# Reshaping a nanobody against 4-hydroxy-2-oxoglutarate aldolase

The starting design was a 116-residue nanobody lying across a largely helical patch of 4-hydroxy-2-oxoglutarate aldolase from Lacticaseibacillus paracasei subsp. paracasei. All structures and changes in binding described here were computed, not measured.

Target sequence: MELSEYPTFTVIMRGYTPDQADAIMQAMAGFEDQFGVEVTMNTPHALDIIENGNAQYGDKLKIGAGTVLTLDEAKDAIGKGAKFILSPIEFTDDIFAYAKAHKGHHSAGCHVANRSAYHVR

Starting nanobody: QVQLVESGGGLVQPGGRLRLSCAASGFDIDLAALQWYRQSPGTERELVAAIVVIIDMTDYGDSVKGRFTISRDNAKTTVYLEMNSLKPEDTATYYCSALYRLKQYWGRGTQVTVSS

In silico complex, binder last:
């Protein structure tokens, strides 16, 4: 996915419960504009939120993972269907290579950014 | 049981102001989106404004942007629609609605009439 395909506005979901995250995503999926949702990896049940959110709202929302600090976290998030991963620090080369290889080999596409999330807020 | 009760409708002159209220009870408002819809005779209901309560995120229909404001009162679980610069085409029945746990709930509606 090209950077120009990235949603203009992304809601950061840090520490919300699965029920709260679902309520946010359900409401945003009904908006006319295409929005993104970033589930921070330090959120309890983050991977379940990403997986279930994609299953239910993935055709309306770009759902990704934030606060991705390790290769294992990147693999886990991408494996659960995250459309993008974001980090507050520069990604290591192995994370970058892994994300790039998987972008090239599945239909989902996964974008890697070396900076904090680009939020237009 | 989900309950949505609208109030504040009435007759107002063009250019006037009106404030609608929706008293919401029987559900966890933080797990919901609250919405205002309107319907004129012979038309489909149209979305006017929405608020995602837990994050206070709002959205508006194009025809009311800049004139209407949705807000809430945490203390009383009430959602408001402030309507400014009212036009005859805003004449409609206004409905409060809630999206909650994959279901949509409706109030009975309140009439707004904008006429000389």
């Amino acid at each position: 996915m090209e950077l120009s395909e990235y949603p203009t506005f992304t809601v950061i979901m840090r520490g919300y419960t699965p029920d709260q995250a679902d309520a946010i995503m359900q409401a945003m999926a009904g908006f006319e504009d295409q929005f993104g949702v970033e589930v921070t990896m330090n959120t309890p049940h983050a991977l379940d939120i990403i997986e279930n959110g994609n299953a239910q709202y993935g055709d309306k929302l770009k759902i990704g993972a934030g606060t991705v600090l390790t290769l294992d976290e990147a693999k886990d998030a991408i494996g659960k269907g995250a459309k993008f991963i974001l980090s507050p620090i520069e990604f290591t080369d192995d994370i970058f290579a892994y994300a790039k290889a998987h972008k090239g080999h599945h239909s989902a596409g996964c974008h890697v950014a070396n900076r904090s999330a680009y939020h237009v807020r | 049981q989900v309950q949505l009760v609208e109030s504040g409708g009435g007759l107002v002159q063009p250019g006037g102001r009106l404030r609608l209220s929706c008293a919401a009870s029987g559900f966890d408002i933080d797990l919901a989106a609250l919405q205002w819809y309107r319907q004129s005779p012979g038309t489909e209901r149209e979305l006017v404004a929405a608020i995602v309560v837990i994050i206070d995120m709002t959205d508006y229909g194009d025809s009311v942007k800049g004139r209407f404001t949705i807000s809430r009162d945490n203390a009383k679980t009430t959602v408001y629609l402030e309507m400014n610069s009212l036009k005859p085409e805003d004449t409609a029945t206004y409905y409060c609605s809630a999206l909650y746990r994959l279901k949509q709930y409706w109030g009975r509606g309140t009439q707004v009439t904008v006429s000389s």

Numbering runs sequentially along each chain, without an antibody scheme. CDR2 supplied most of the nonpolar contact, with Val52, Ile54, Ile55 and Met57 covering a surface that included the target's Val11, Tyr16, Ile24, Ala27 and Phe31. In CDR3, Arg101 formed a salt bridge with target Asp19, and the Leu102 backbone hydrogen-bonded to target Gln26. Every replacement was made in the nanobody, and each variant was compared with the template, the best design up to then.

## Asp30→Gly + Val52→Ile + Ile54→Met + Asp59→Trp

Asp30 grazed the target's Ala23, Val52 lay on its Ile24 and Ala27, Ile54 on its Tyr16, Gln20 and Ile24, and Asp59 on its Phe31. The combination was expected to enhance affinity and became the template.

Ile52 reached target Phe31, Met54 added a backbone hydrogen bond to target Tyr16, and Gly30 made no lasting contact. Trp59 spread over the target's Phe31, Glu32 and Phe35 and hydrogen-bonded to its Asp33. An indole plausibly suited this aromatic, acidic corner better than a carboxylate, though no replacement was tested alone.

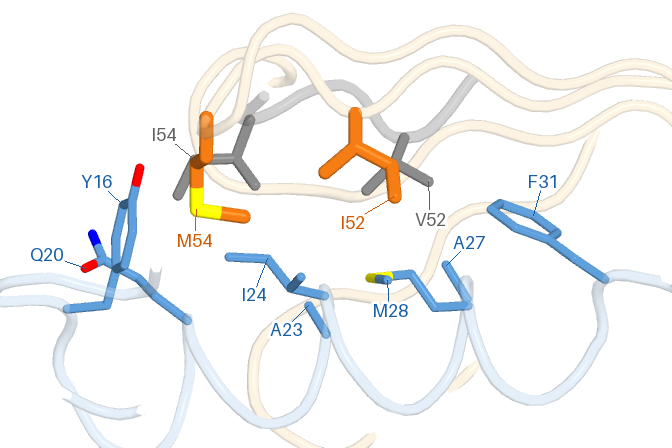
Ile54→Met and Val52→Ile, old side chains gray and new ones orange, with target residues including Tyr16, Ile24 and Phe31 in blue. In every panel, a dashed line is a polar contact in that particular model; the description keeps to bonds found in a majority of the models.

## Leu34→Met + Arg101→Lys

Leu34 had no stable contact, while Arg101 paired with target Asp19. This variant was predicted to diminish binding. Neither new residue engaged the target steadily, so the lost salt bridge was a likely cost, with nothing gained in exchange.

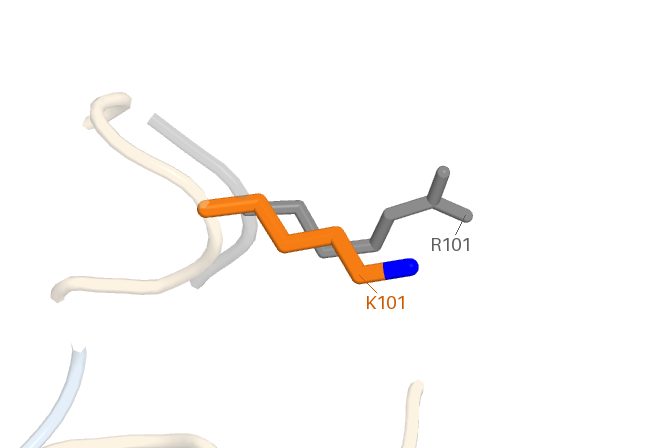
Arg101→Lys in overlay, with no target residue near enough to draw.

## Ala50→Phe + Ile55→Leu + Trp59→Tyr

Ala50 and Trp59 both touched target Phe31, and Ile55 rested on target Val11, Tyr16 and Ile24. The set was predicted to be very harmful, and no reliable complex emerged. A ring at position 50 may have crowded the packing around target Phe31.

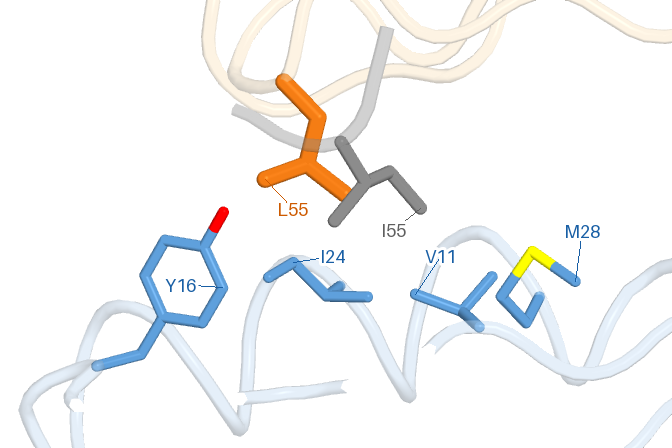
Ile55→Leu beside target Val11, Tyr16, Ile24 and Met28.

## Leu31→Ile + Ile52→Arg + Trp59→His

Leu31 brushed target Gln20, Ile52 sat on target Ala27 and Phe31, and Trp59 shared that phenylalanine. Affinity was expected to fall sharply, and the nanobody could not be placed with confidence. Burying arginine's charge against nonpolar residues was one plausible cause.

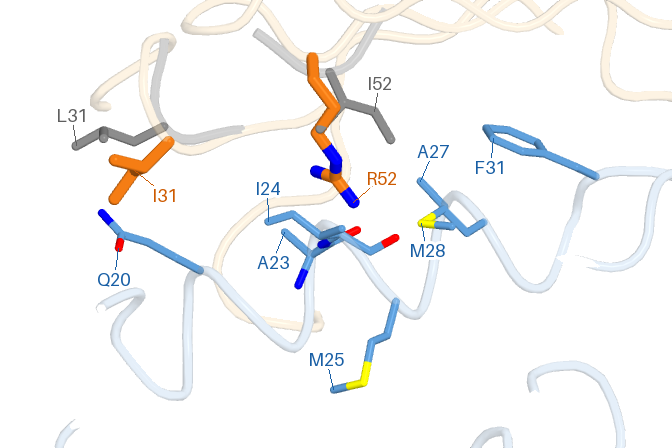
Ile52→Arg and Leu31→Ile, overlaid near target Gln20, Ala27 and Phe31.

## Ala50→Ile + Leu99→Ile + Leu102→Phe

The old residues met the target at Phe31 (Ala50), Gln26 and Ala27 (Leu99), and Asp22 (Leu102). These replacements were predicted to diminish binding greatly. The binding mode became uncertain, so merely adding hydrophobic bulk seemed insufficient here.

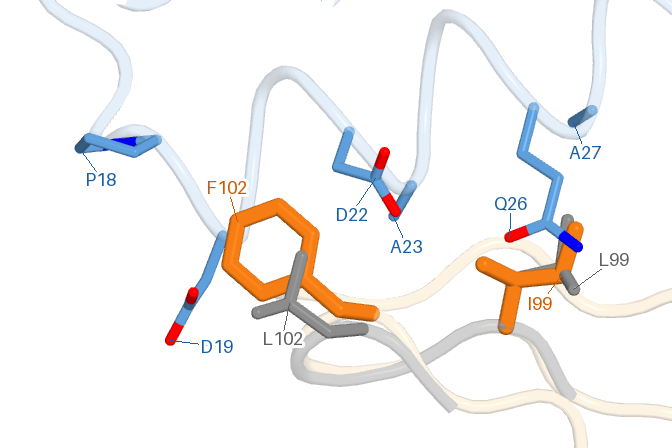
Leu102→Phe and Leu99→Ile, overlaid near target Asp22, Gln26 and Ala27.

## Ile52→Val + Ile55→Pro + Leu102→Asn

Ile52 and Ile55 flanked the target's Ile24, and Leu102 leaned on its Asp22. A large drop in affinity was predicted, with no dependable structure. Valine had been tolerated in the starting design, which cast more suspicion on the other changes; proline could have distorted CDR2.

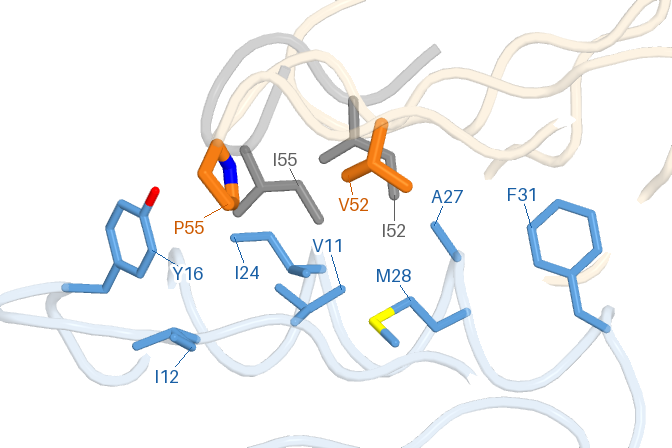
Ile55→Pro and Ile52→Val near target Val11, Tyr16, Ile24 and Phe31.

## Leu99→His + Arg101→Phe + Leu102→Ile

These CDR3 residues contacted the target helix at Gln26 and Ala27, Asp19, and Asp22, respectively. Changing them together was predicted to be severely harmful and left the docking unresolved. The salt bridge was no longer possible, and nothing added could pair as well with the aspartates.

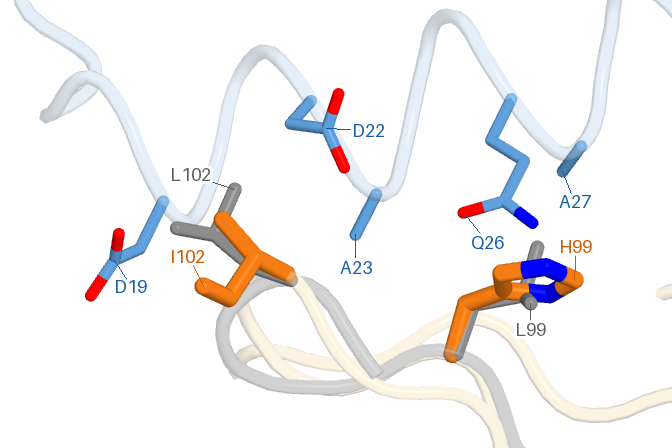
Leu99→His and Leu102→Ile, overlaid near target Asp22, Gln26 and Ala27.

## Leu31→Thr + Ala50→Trp

Leu31 only skimmed target Gln20, and Ala50 lay against target Phe31. The pair was expected to reduce affinity. Thr31 remained marginal, and Trp50 reached target Met28 and Phe35, but binder Ile52 and Met57 lost target Phe31. The indole apparently gained its contacts at its neighbours' expense.

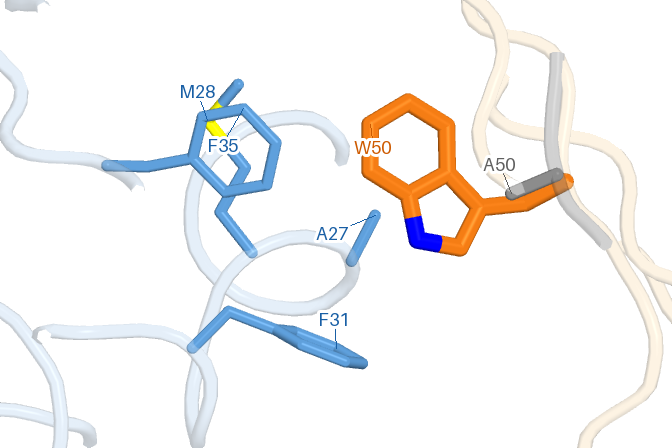
Ala50→Trp among target Ala27, Met28, Phe31 and Phe35.

## Ala33→Val + Leu99→Arg + Leu102→Val

Ala33 lightly touched target Ala23 and Ala27, Leu99 packed against target Gln26 and Ala27, and Leu102 against target Asp22. Predicted binding diminished steeply, and no trustworthy arrangement was found. Extra bulk and charge beside the target's small alanines may have fitted poorly.

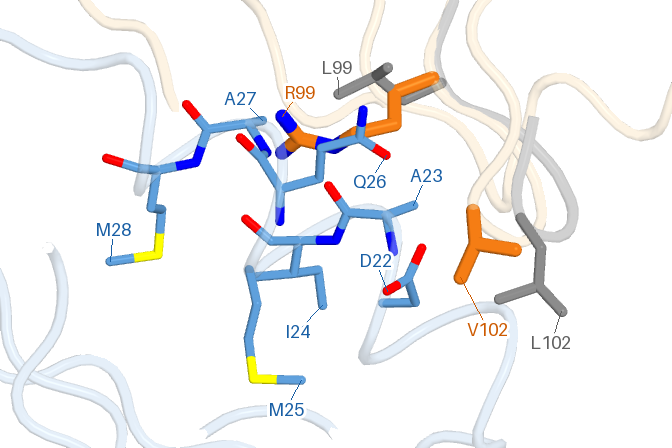
Leu99→Arg and Leu102→Val, overlaid near target Asp22, Gln26 and Ala27.

## Ala33→Gly + Met54→Phe + Trp59→Asp + Arg101→Lys

Ala33 was marginal, whereas Met54 held target Tyr16, Gln20 and Ile24, Trp59 covered target Phe31 and Phe35, and Arg101 bridged to target Asp19. The variant was expected to reduce affinity drastically. Without a credible complex the cause stayed open, though it gave up both the indole and the arginine.

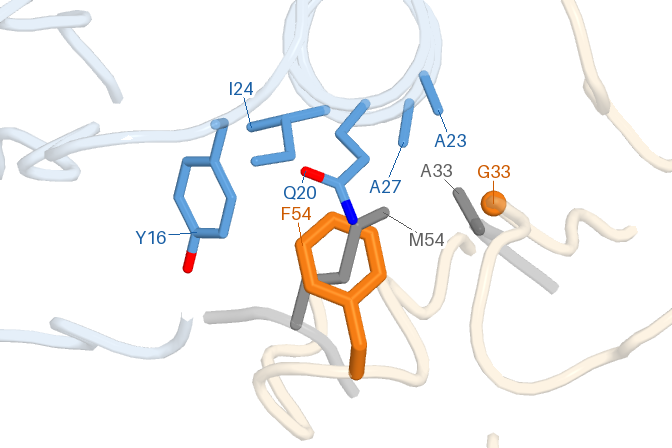
Met54→Phe and Ala33→Gly near target Tyr16, Gln20, Ile24 and Ala27.

## Leu34→Met + Arg101→Lys + Leu102→His

Leu34 lay clear of the target, Arg101 paired with its Asp19, and Leu102 rested on its Asp22. This combination was predicted to boost binding and became the template.

Met34 stayed out of contact and Lys101 just reached target Gln26. His102, however, hydrogen-bonded to target Asp22 and Gln26, with a backbone bond to the latter as well. Because the other two replacements had been unfavorable without it, the gain could be assigned to histidine, whose polar ring probably matched these side chains better than leucine.

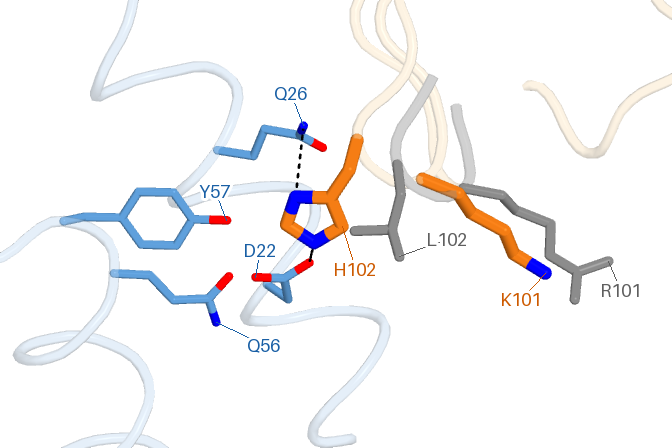
Leu102→His and Arg101→Lys, overlaid near target Asp22, Gln26, Gln56 and Tyr57.

## Leu31→Trp + Ala33→Gly

Leu31 now packed against target Gln20, and Ala33 grazed target Ala27. The pair was predicted to be helpful and was carried forward.

Trp31 covered target Asp19 as well as Gln20, while Gly33 stayed marginal. Binder Gln35 gained a hydrogen bond to the target's Ala29 backbone, framework Leu47 met target Gly30, and Trp59 switched its hydrogen bond from target Asp33 to Gln34. Some CDR2 packing was lost. The broader ring, or a closer approach allowed by glycine, could explain the gain.

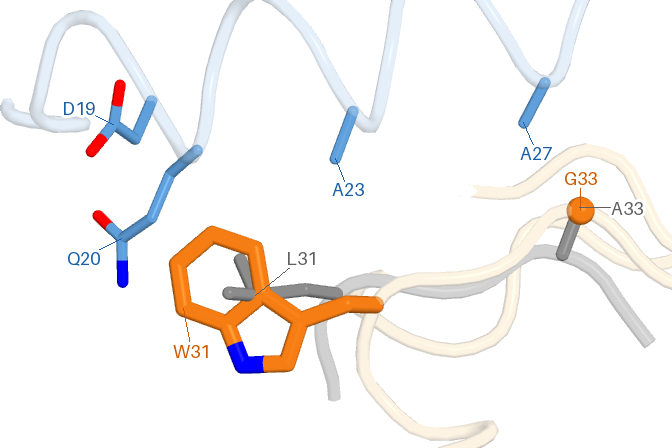
Leu31→Trp and Ala33→Gly beside target Asp19, Gln20, Ala23 and Ala27.

## Trp31→Tyr + Ile52→Ala + Met54→Thr + Ile55→Trp

Trp31 lay on target Asp19 and Gln20, and the CDR2 residues converged on target Ile24. Binding was predicted to diminish dramatically, with no convincing placement. Shrinking positions 52 and 54 while enlarging 55 probably spoiled the fit around that isoleucine.

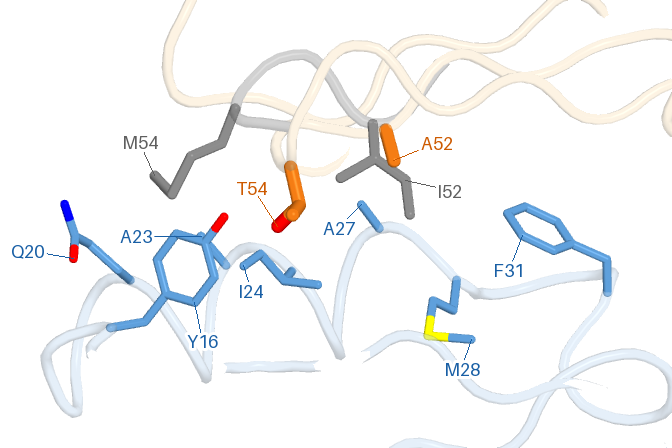
Ile52→Ala and Met54→Thr, overlaid near target Gln20, Ile24, Ala27 and Phe31.

## Trp59→Tyr + Tyr100→Gln + His102→Phe

Trp59 engaged target Phe31 and Gln34, Tyr100 brushed target Gln26, and His102 bonded to target Asp22 and Gln26. The replacements were expected to reduce affinity substantially. Tyr59 kept the same partners and Gln100 stayed peripheral. Phe102 packed against target Gln26, Gln56 and Tyr57 but could not bond to Asp22, a likely cost alongside the lost Gln35 and Leu47 contacts of the binder.

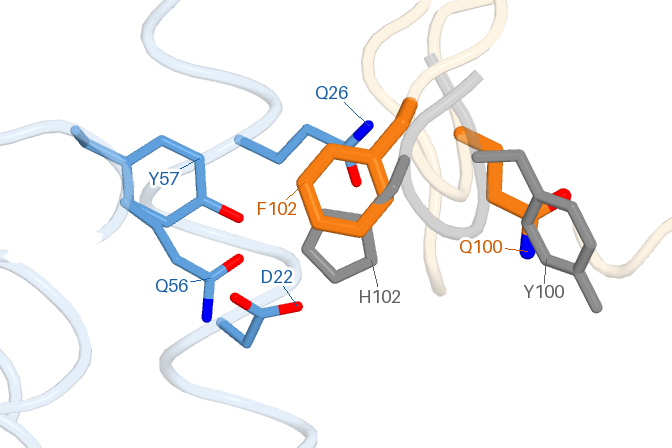
His102→Phe and Tyr100→Gln near target Asp22, Gln26, Gln56 and Tyr57.

## Trp59→Phe + Leu99→Pro + His102→Tyr

Trp59 hydrogen-bonded to target Gln34, Leu99 through its backbone to target Gln26, and His102 to target Asp22 and Gln26. This set was predicted to be highly harmful, and the nanobody shifted. Phe59 and Pro99 offered only packing, while Tyr102 bonded to the target backbone at Pro18 and Asp19. Losing the original polar contacts may have let the interface slip.

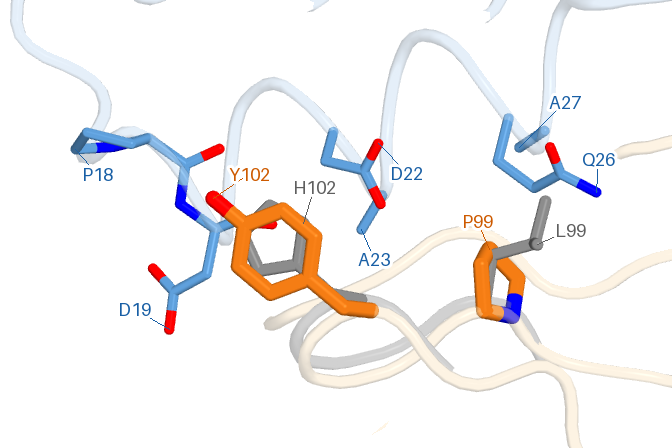
His102→Tyr and Leu99→Pro, overlaid near target Pro18, Asp19, Asp22 and Gln26.

## Gly33→Phe + Trp59→Met

Gly33 sat near target Ala27, and Trp59 against target Phe31 and Gln34. A marked loss of affinity was expected. Phe33 reached target Ala27 and Phe31, but Met59 retained only Phe31, and binder Gln35, Leu47 and Ala50 lost contacts. The new ring may have propped the surfaces apart.

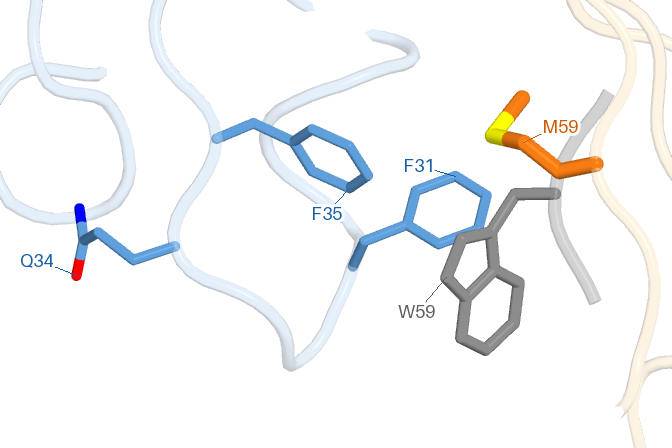
Trp59→Met beside target Phe31, Gln34 and Phe35.

## Trp31→Leu + Gly33→Ile + Trp59→Asp

The tryptophans held opposite ends of the site, at target Asp19 and Gln20 and at target Phe31 and Gln34, with Gly33 between them. The variant was predicted to diminish binding severely and gave no reliable model. Removing both rings while filling the space at position 33 was the probable difficulty.

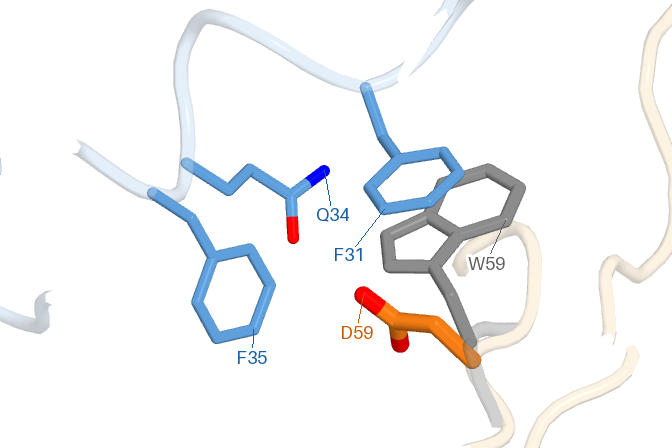
Trp59→Asp, overlaid near target Phe31, Gln34 and Phe35.

## The resulting design and the target's preferences

The best design was the Leu31→Trp + Ala33→Gly variant, which also carried Gly30, Met34, Ile52, Met54, Trp59, Lys101 and His102. Its interface was confidently modelled, and it was predicted to bind far better than the start.

Final nanobody: QVQLVESGGGLVQPGGRLRLSCAASGFDIGWAGMQWYRQSPGTERELVAAIIVMIDMTWYGDSVKGRFTISRDNAKTTVYLEMNSLKPEDTATYYCSALYKHKQYWGRGTQVTVSS

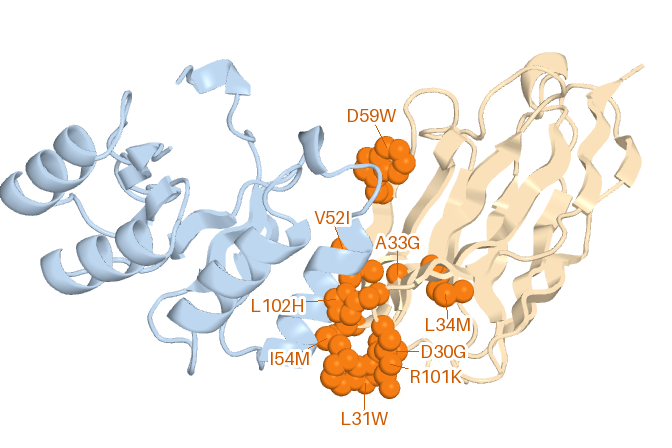
The final complex, target pale blue and binder pale orange, with side chains that differ from the start as orange spheres.

The predictions favored a nonpolar CDR2 core, with Ile52, Met54, Ile55 and Met57 covering the target surface from Val11 and Tyr16 through Ile24 to Phe31 and Phe35. They favored tryptophan at both ends, at binder position 31 over target Asp19 and Gln20, and at 59 against target Phe31 and Gln34. In CDR3, Leu99 packed against target Gln26 and Ala27, and the best-isolated preference was for histidine at 102, hydrogen-bonding to target Asp22 and Gln26. With it, the salt bridge to target Asp19 was dispensable.

Most other evidence came from grouped replacements and was less certain. It argued for keeping binder positions 33 and 50 small, and for avoiding charge at 52 or 99, proline at 55 or 99, smaller residues at 59, and purely hydrophobic ones at 102.